# Reading a minibinder interface on a DUF3806 protein

The starting design is a helical, 81-residue minibinder that sits against a DUF3806 domain-containing protein from Bacillota, possibly one domain of the full protein. All structures and binding changes here come from computation, not experiment.

Target sequence: MGLLDRLRREERPTLLGDISKAEAWLVQNMNAAGYPLDGTIESFRELDRFFDEQSRPGGLLADGKPGSKLFAVGSYMGQVFVRRLGGVWETDDSDPAGEVNIAVRLPDGSLVWPVQRAMKRLRNGAEDGLYVYGRFAKERSAQ

Starting binder: DEDEDEDEEEEEARRRVTRLFYELFDILKEDPDSPEAEERYDEFMEALEESGLFYFGLRGFYRNLLNLDLDGLLDKFEEIL

Computed backbone of the complex, before any changes:
């Protein structure tokens, strides 16, 4: 039985598993790079600073393949919404675009898509800020 | 100095993960069904978990591996280097 047959029989990685690993990876690497992430909405200011500084030529977001970093940023923000605001992940492991479509259901019943917000932040800049996004989620979840 | 020792230990872990990835990558190019492919996959996954250098996107990595999308595997691994 070869490797491919074995992998077809093993339990497949899930979006929730990858979210946890991406969050841990992001926190480790962002702290090491001087952008402290402490699992709070306030730390989204560090995400905005990261985007401002690292989207410039030679920056970590300028290399043309930012997708994994964007997934990790979205995973981090979503985990903060889950842990701090009482949100619940809604993911679909059968969705081929599942990484882009990971969502958090907030306590008011509304749904947010933090990876898509991170993509907008990169594309549009400060008008799609991440700290203001977190503040909005917090306000909708207050009760 | 503990900070320098931890940095060197972390760098060695990163080098080991990287070496094992490219060894696995080369085997997959030649014979993905070989026992060597399965052995190197296990070593790579163990090194990845022990290093604390999580290769996130395992769902995509797994899909690329099952489809033998070697370009996709390489692209994903290089994103974390």
């Amino acid at each position: 039985m070869g490797l491919l047959d074995r992998l077809r029989r093993e339990e497949r990685p899930t979006l929730l598993g990858d979210i946890s690993k991406a969050e841990a990876w992001l926190v480790q690497n962002m702290n090491a790079a001087g952008y402290p992430l402490d699992g709070t909405i306030e730390s989204f200011r560090e995400l905005d600073r990261f985007f401002d500084e690292q989207s410039r030529p030679g920056g970590l977001l300028a290399d043309g393949k930012p997708g994994s970093k964007l997934f990790a940023v979205g995973s981090y923000m979503g985990q903060v919404f889950v842990r701090r605001l009482g949100g619940v992940w809604e993911t679909d492991d059968s969705d081929p675009a599942g990484e882009v479509n990971i969502a958090v259901r907030l306590p008011d019943g509304s749904l947010v898509w933090p990876v898509q917000r991170a993509m907008k932040r990169l594309r549009n800049g400060a008008e799609d800020g991440l700290y203001v996004y977190g503040r909005f989620a917090k306000e909708r979840s207050a009760q | 100095d503990e900070d320098e020792d931890e940095d060197e230990e972390e760098e060695e872990a990163r080098r080991r993960v990287t070496r094992l990835f490219y060894e696995l990558f080369d085997i997959l190019k030649e014979d993905p069904d070989s026992p060597e492919a399965e052995e190197r996959y296990d070593e790579f996954m163990e090194a990845l978990e022990e290093s604390g250098l999580f290769y996130f996107g395992l769902r995509g990595f797994y899909r690329n591996l099952l489809n033998l999308d070697l370009d996709g595997l390489l692209d994903k691994f290089e994103e974390i280097l």

Binder helices 2 and 3 meet the target's N-terminal helix around Leu3, Arg6 and Leu7. The loop between them lies by target Trp25, and helix 4 reaches target Lys65 and Ser68. Each round is compared with the reference, meaning the best design so far.

## Helix 3 and the loop leading into it

With p.Ala37Trp/p.Tyr62Val, the binder is predicted to bind less avidly. Ala37 only grazes target Leu3, whereas Tyr62 packs against target Leu7, Arg12 and Pro13 and hydrogen-bonds to the Leu7 backbone. Losing that ring is a plausible cost, but the variant cannot be placed reliably and either mutation could be responsible. The start remains the reference.

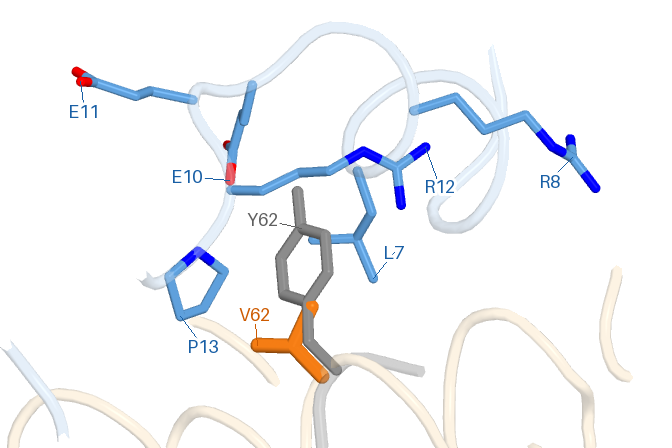
The p.Tyr62Val variant is laid onto the earlier pose, with the old side chain gray, the new one orange and target residues, including Leu7, Arg12 and Pro13, blue. Dashes in these pictures mark polar contacts in a single prediction; the description keeps to bonds found in a majority of the models.

In silico, the affinity of p.Arg59Gly/p.Leu65Met declines relative to the reference. Arg59 lies along target Pro13, Thr14 and Leu15, bonds to the backbone of target Asp93 and Asp95, and pairs with target Glu99. Leu65 touches target Leu7. Glycine cannot supply arginine's side-chain network, though with two mutations and no dependable pose, that explanation is tentative.

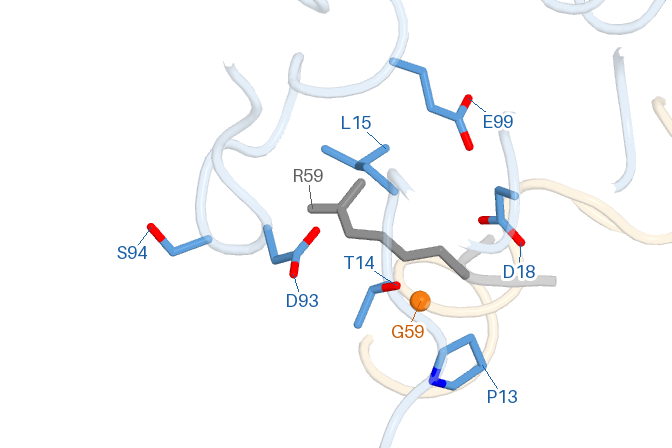
The p.Arg59Gly site is shown with target Pro13, Leu15, Asp93 and Glu99.

On this prediction, p.Tyr55Pro would make binding stronger. Tyr55, in the loop, has no consistent partner, while proline rests against target Trp25. Proline suits aromatic faces and restricts the backbone, and either property could help. This variant becomes the reference.

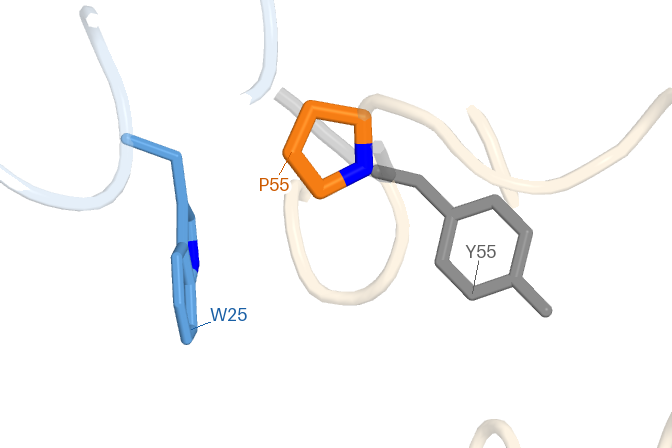
The p.Tyr55Pro site is shown beside target Trp25.

With p.Arg59Tyr, the binder is expected to bind about as before. Tyrosine keeps the hydrogen bonds to the backbone of target Asp93 and Asp95, and packs against target Glu99 in place of the salt bridge. Positive charge therefore seems dispensable here, but the reference keeps arginine.

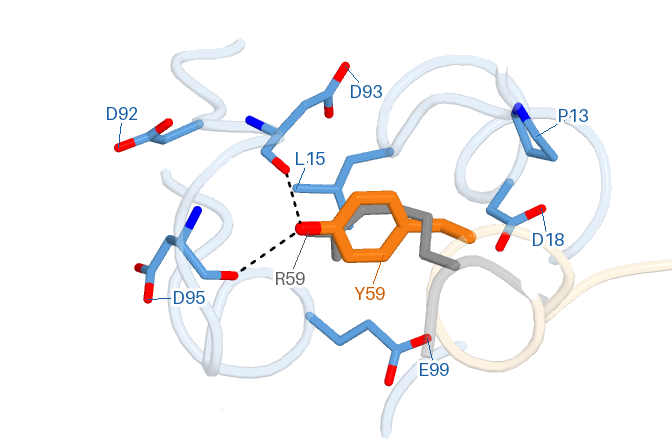
The p.Arg59Tyr mutation appears among target Leu15, Asp93, Asp95 and Glu99.

In silico, the affinity of p.Phe54Gly/p.Gly57Leu improves greatly over the reference. Phe54 has no stable contact in the reference, and Gly54 just brushes target Trp25. Gly57 offers a backbone hydrogen bond to target Asp18, whereas Leu57 packs against target Asp18 and Phe71. Added hydrophobic contact and a relocated flexible point in the loop may both contribute. Both mutations carry forward.

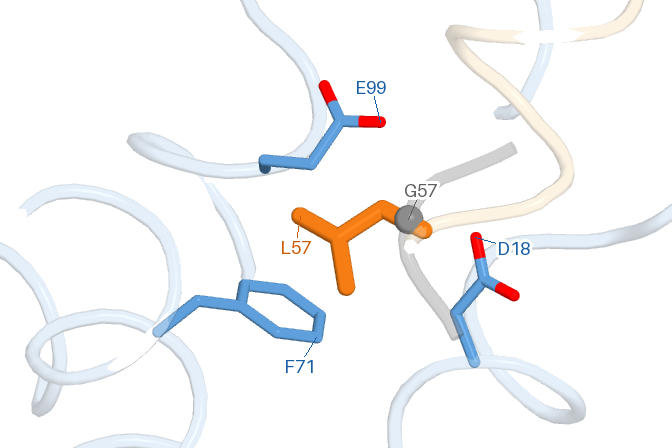
The p.Gly57Leu site is shown with target Asp18, Phe71 and Glu99.

## Around the target's acidic loop

On this prediction, p.Arg59His/p.Glu79Phe would weaken binding. The shorter His59 keeps the bond to target Asp93 but loses target Asp95 and Glu99. On helix 4, Phe79 trades target Lys65 for Gly67, Phe71 and Glu99, and binder Asp75 loses its salt bridge. The new packing apparently fails to repay the polar losses, so neither mutation is kept.

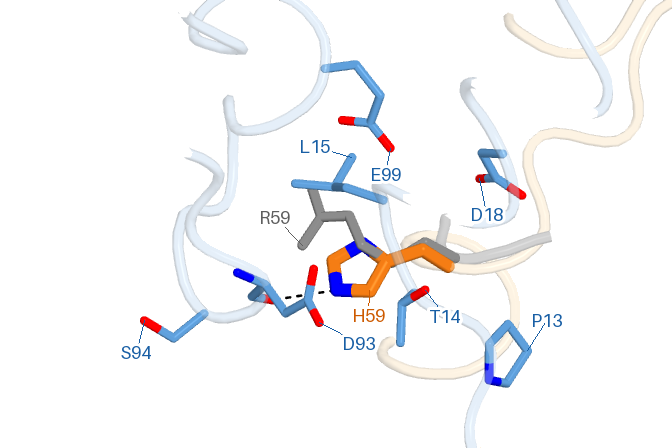
The p.Arg59His mutation appears beside target Pro13, Asp18, Asp93 and Glu99.

With p.Gly60Arg/p.Arg63Asp, the modelled binder may well bind more avidly. Both helix 3 positions previously make only marginal contact. Arg60 now forms a salt bridge with target Glu99 and bonds to the backbone of target Pro96, while Asp63 pairs with target Arg12. Each charge complements its neighbor, although their contributions cannot be separated. The pair joins the reference.

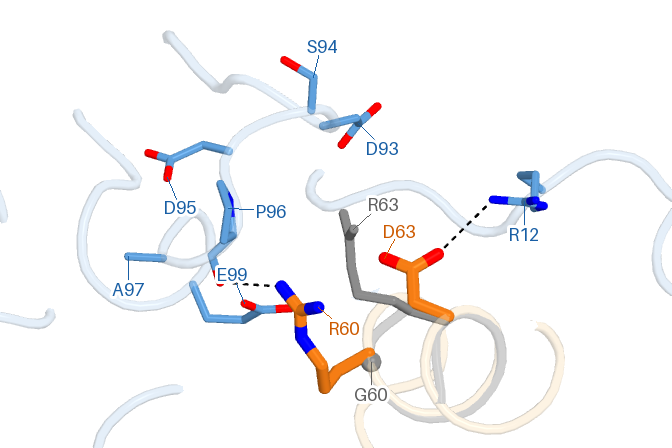
The p.Gly60Arg/p.Arg63Asp pair is shown with target Arg12, Pro96 and Glu99.

## The target's N-terminal stretch and Lys65

In silico, the affinity of p.Leu24Phe falls far below the reference. Leu24, in helix 1, has no regular target partner. Phenylalanine reaches target Leu3, but the binder shifts and its Gly52 and Pro55 lose contact with target Trp25. The extra bulk may buy one contact at the expense of the overall fit.

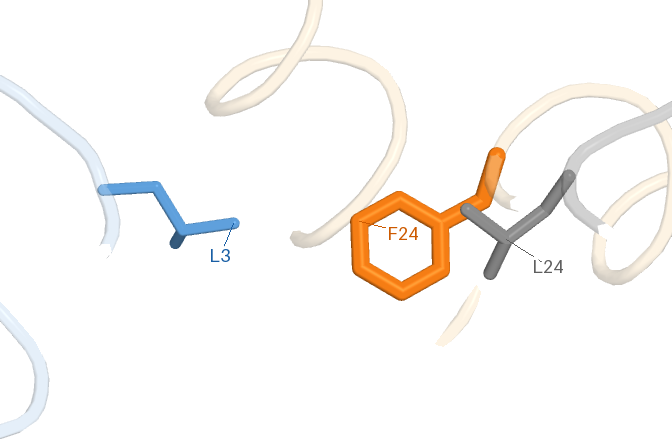
The p.Leu24Phe site is shown next to target Leu3.

On this prediction, p.Leu53Phe/p.Arg59His would make binding much weaker. Loop position 53 only skims target Trp25 with either residue. His59 again lacks the links to target Asp95 and Glu99. Since the tolerated tyrosine reaches both, length may matter, but histidine is never tested alone.

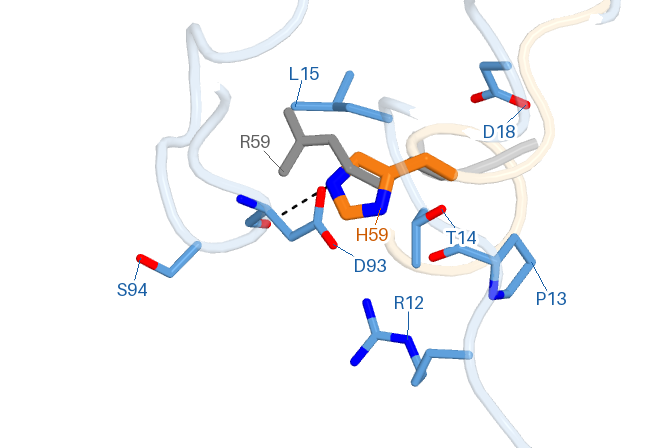
The p.Arg59His mutation appears with target Pro13, Thr14, Leu15 and Asp93.

With p.Leu66Gly, the binder is predicted to bind far less avidly. Leu66 nestles against target Leu7, Arg8 and Arg12; glycine holds none of them, and the pose moves. The likely cost is lost nonpolar packing, perhaps compounded by a less stable helix 3.

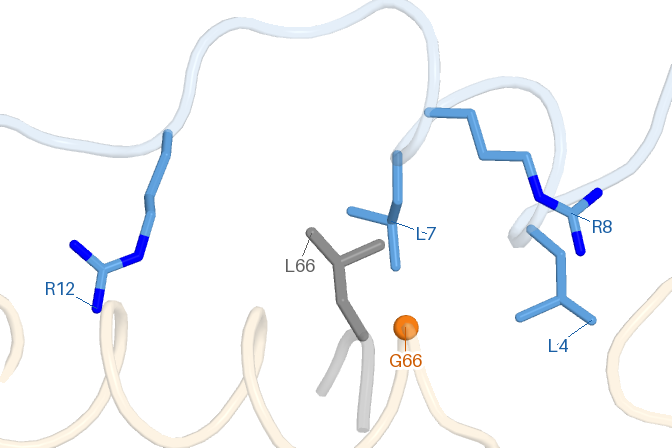
The p.Leu66Gly site is shown with target Leu4, Leu7, Arg8 and Arg12.

In silico, the affinity of p.Asp75Glu is on par with the reference. Asp75 on helix 4 forms a salt bridge with target Lys65, which the longer glutamate hardly contacts. That particular bridge seems to contribute little, and the reference stays unchanged.

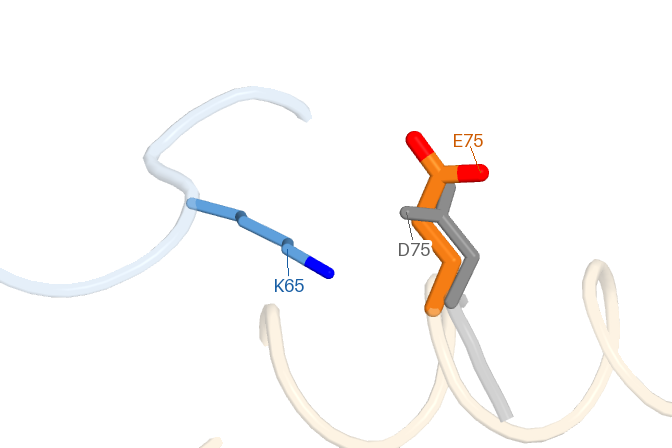
The p.Asp75Glu mutation appears beside target Lys65.

## The binder loop and its flanking helices

On this prediction, p.Pro55Leu/p.Leu65Tyr would weaken binding sharply. In the reference, Pro55 fits among target Ala22, Trp25, Ser68 and Lys69. Leucine packs against only the first two, with a backbone bond to Ser68. Tyr65 gives up leucine's packing on target Leu7 for a glancing touch. Either larger residue could be a poor fit.

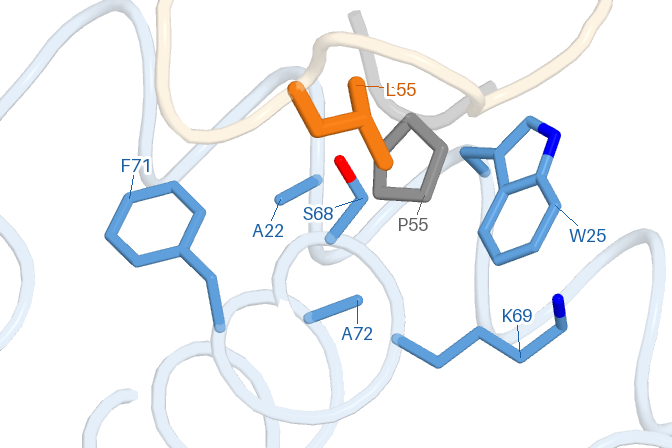
The p.Pro55Leu site is shown among target Ala22, Trp25, Ser68 and Lys69.

With p.Gly54Ala, the binder is expected to bind much less avidly. Glycine only brushes target Trp25 and Ser68. Alanine packs against Ser68, but binder Pro55 loses that same contact and binder Leu58 leaves target Lys21. Such a cost for one methyl group suggests that the loop needs glycine's small size or backbone freedom.

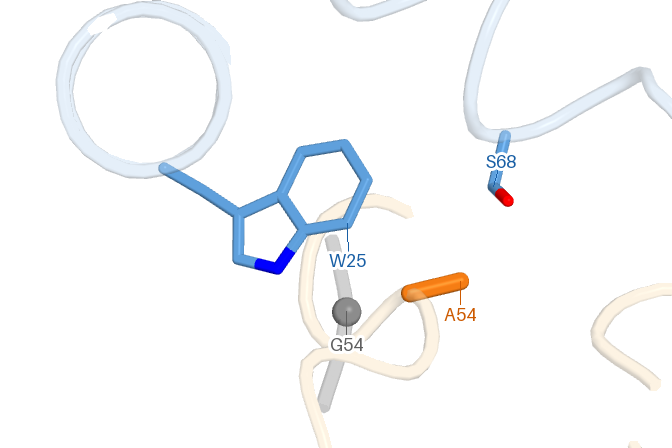
The p.Gly54Ala mutation appears with target Trp25 and Ser68.

In silico, the affinity of p.Tyr41Leu/p.Glu79His drops steeply. Tyr41 on helix 2 spans target Leu3, Arg6 and Leu7, while leucine retains only Leu3. His79 loses glutamate's packing on target Gly67 and Ser68, along with the hydrogen bonds to Ser68. Two patches thin out together, so neither takes sole blame.

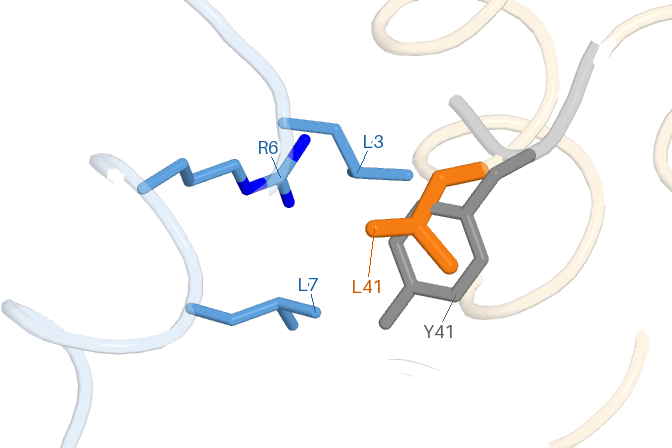
The p.Tyr41Leu site is shown against target Leu3, Arg6 and Leu7.

On this prediction, p.Leu53Trp/p.Arg60Phe would make binding far weaker. Position 53 remains peripheral, grazing target Ser68 instead of Trp25. Phe60 cannot replace arginine's bonds to target Pro96 and Glu99 and finds no lasting partner. That fits a preference for positive charge here, although tryptophan may also disturb the binder loop.

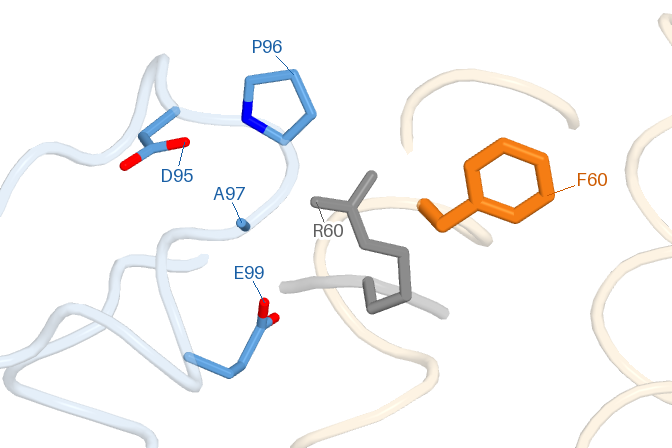
The p.Arg60Phe mutation appears near target Asp95, Pro96, Ala97 and Glu99.

With p.Pro55Ser, the modelled binder may well bind far less avidly. Serine abandons proline's packing around target Trp25 and only skims target Asp18 and Lys21, while binder Leu57 loses target Phe71. This single mutation supports the idea that the proline ring both fills the site and organizes the loop.

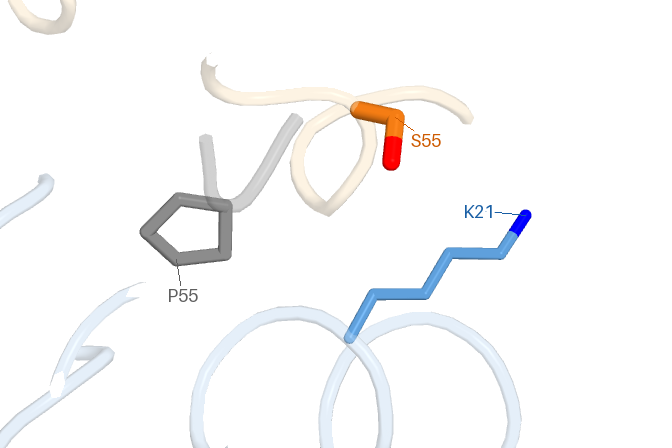
The p.Pro55Ser site is shown by target Lys21, with the old binder laid onto the new pose.

In silico, the affinity of p.Glu38Phe declines greatly relative to the reference. Glu38 on helix 2 packs against target Leu3 and Arg6 and forms a salt bridge with the latter. Phenylalanine keeps only the Arg6 packing, so lost charge pairing is a likely cause. Binder Arg60 also loses its bridge to target Glu99, which the local contacts do not explain.

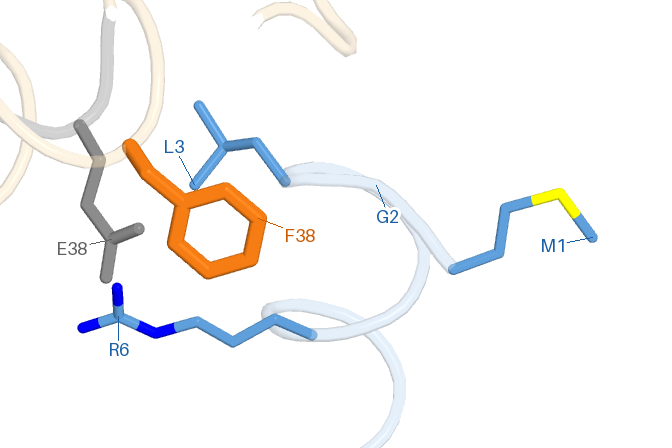
The p.Glu38Phe mutation appears with target Met1, Gly2, Leu3 and Arg6.

## The whole interface

The best design carries p.Phe54Gly/p.Tyr55Pro/p.Gly57Leu/p.Gly60Arg/p.Arg63Asp. Its interface is modelled with confidence, and its predicted binding is far stronger than the start's.

Final binder: DEDEDEDEEEEEARRRVTRLFYELFDILKEDPDSPEAEERYDEFMEALEESGLGPFLLRRFYDNLLNLDLDGLLDKFEEIL

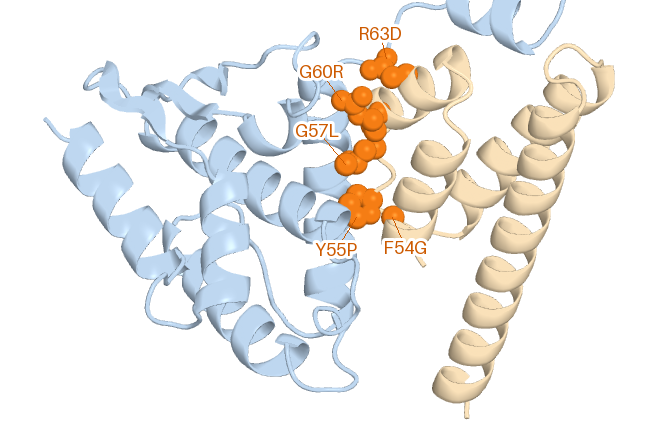
The final complex shows the target in pale blue and the binder in pale orange, with side chains that differ from the start as orange spheres.

The predictions favor a binder loop with glycine at 54, proline at 55 against target Trp25, and probably leucine at 57 against target Phe71. On helix 3, they favor a long hydrogen-bond donor at 59, arginine or tyrosine, reaching the backbone of target Asp93 and Asp95. Positive charge at 60 and negative charge at 63, favored as a pair, complement target Glu99 and Arg12.

Along the target's N-terminal helix, the clearest preferences are an acidic binder residue at 38 and hydrophobic leucine at 66. Binder Tyr41, Tyr62 and Leu65 also look worth keeping, as does Glu79 by target Ser68, though that evidence comes from paired mutations. Binder position 75 accepts either acid. The predictions argue against stripping these anchors, adding a side chain at 54, or adding bulk at 24 that gains a contact while unseating the loop.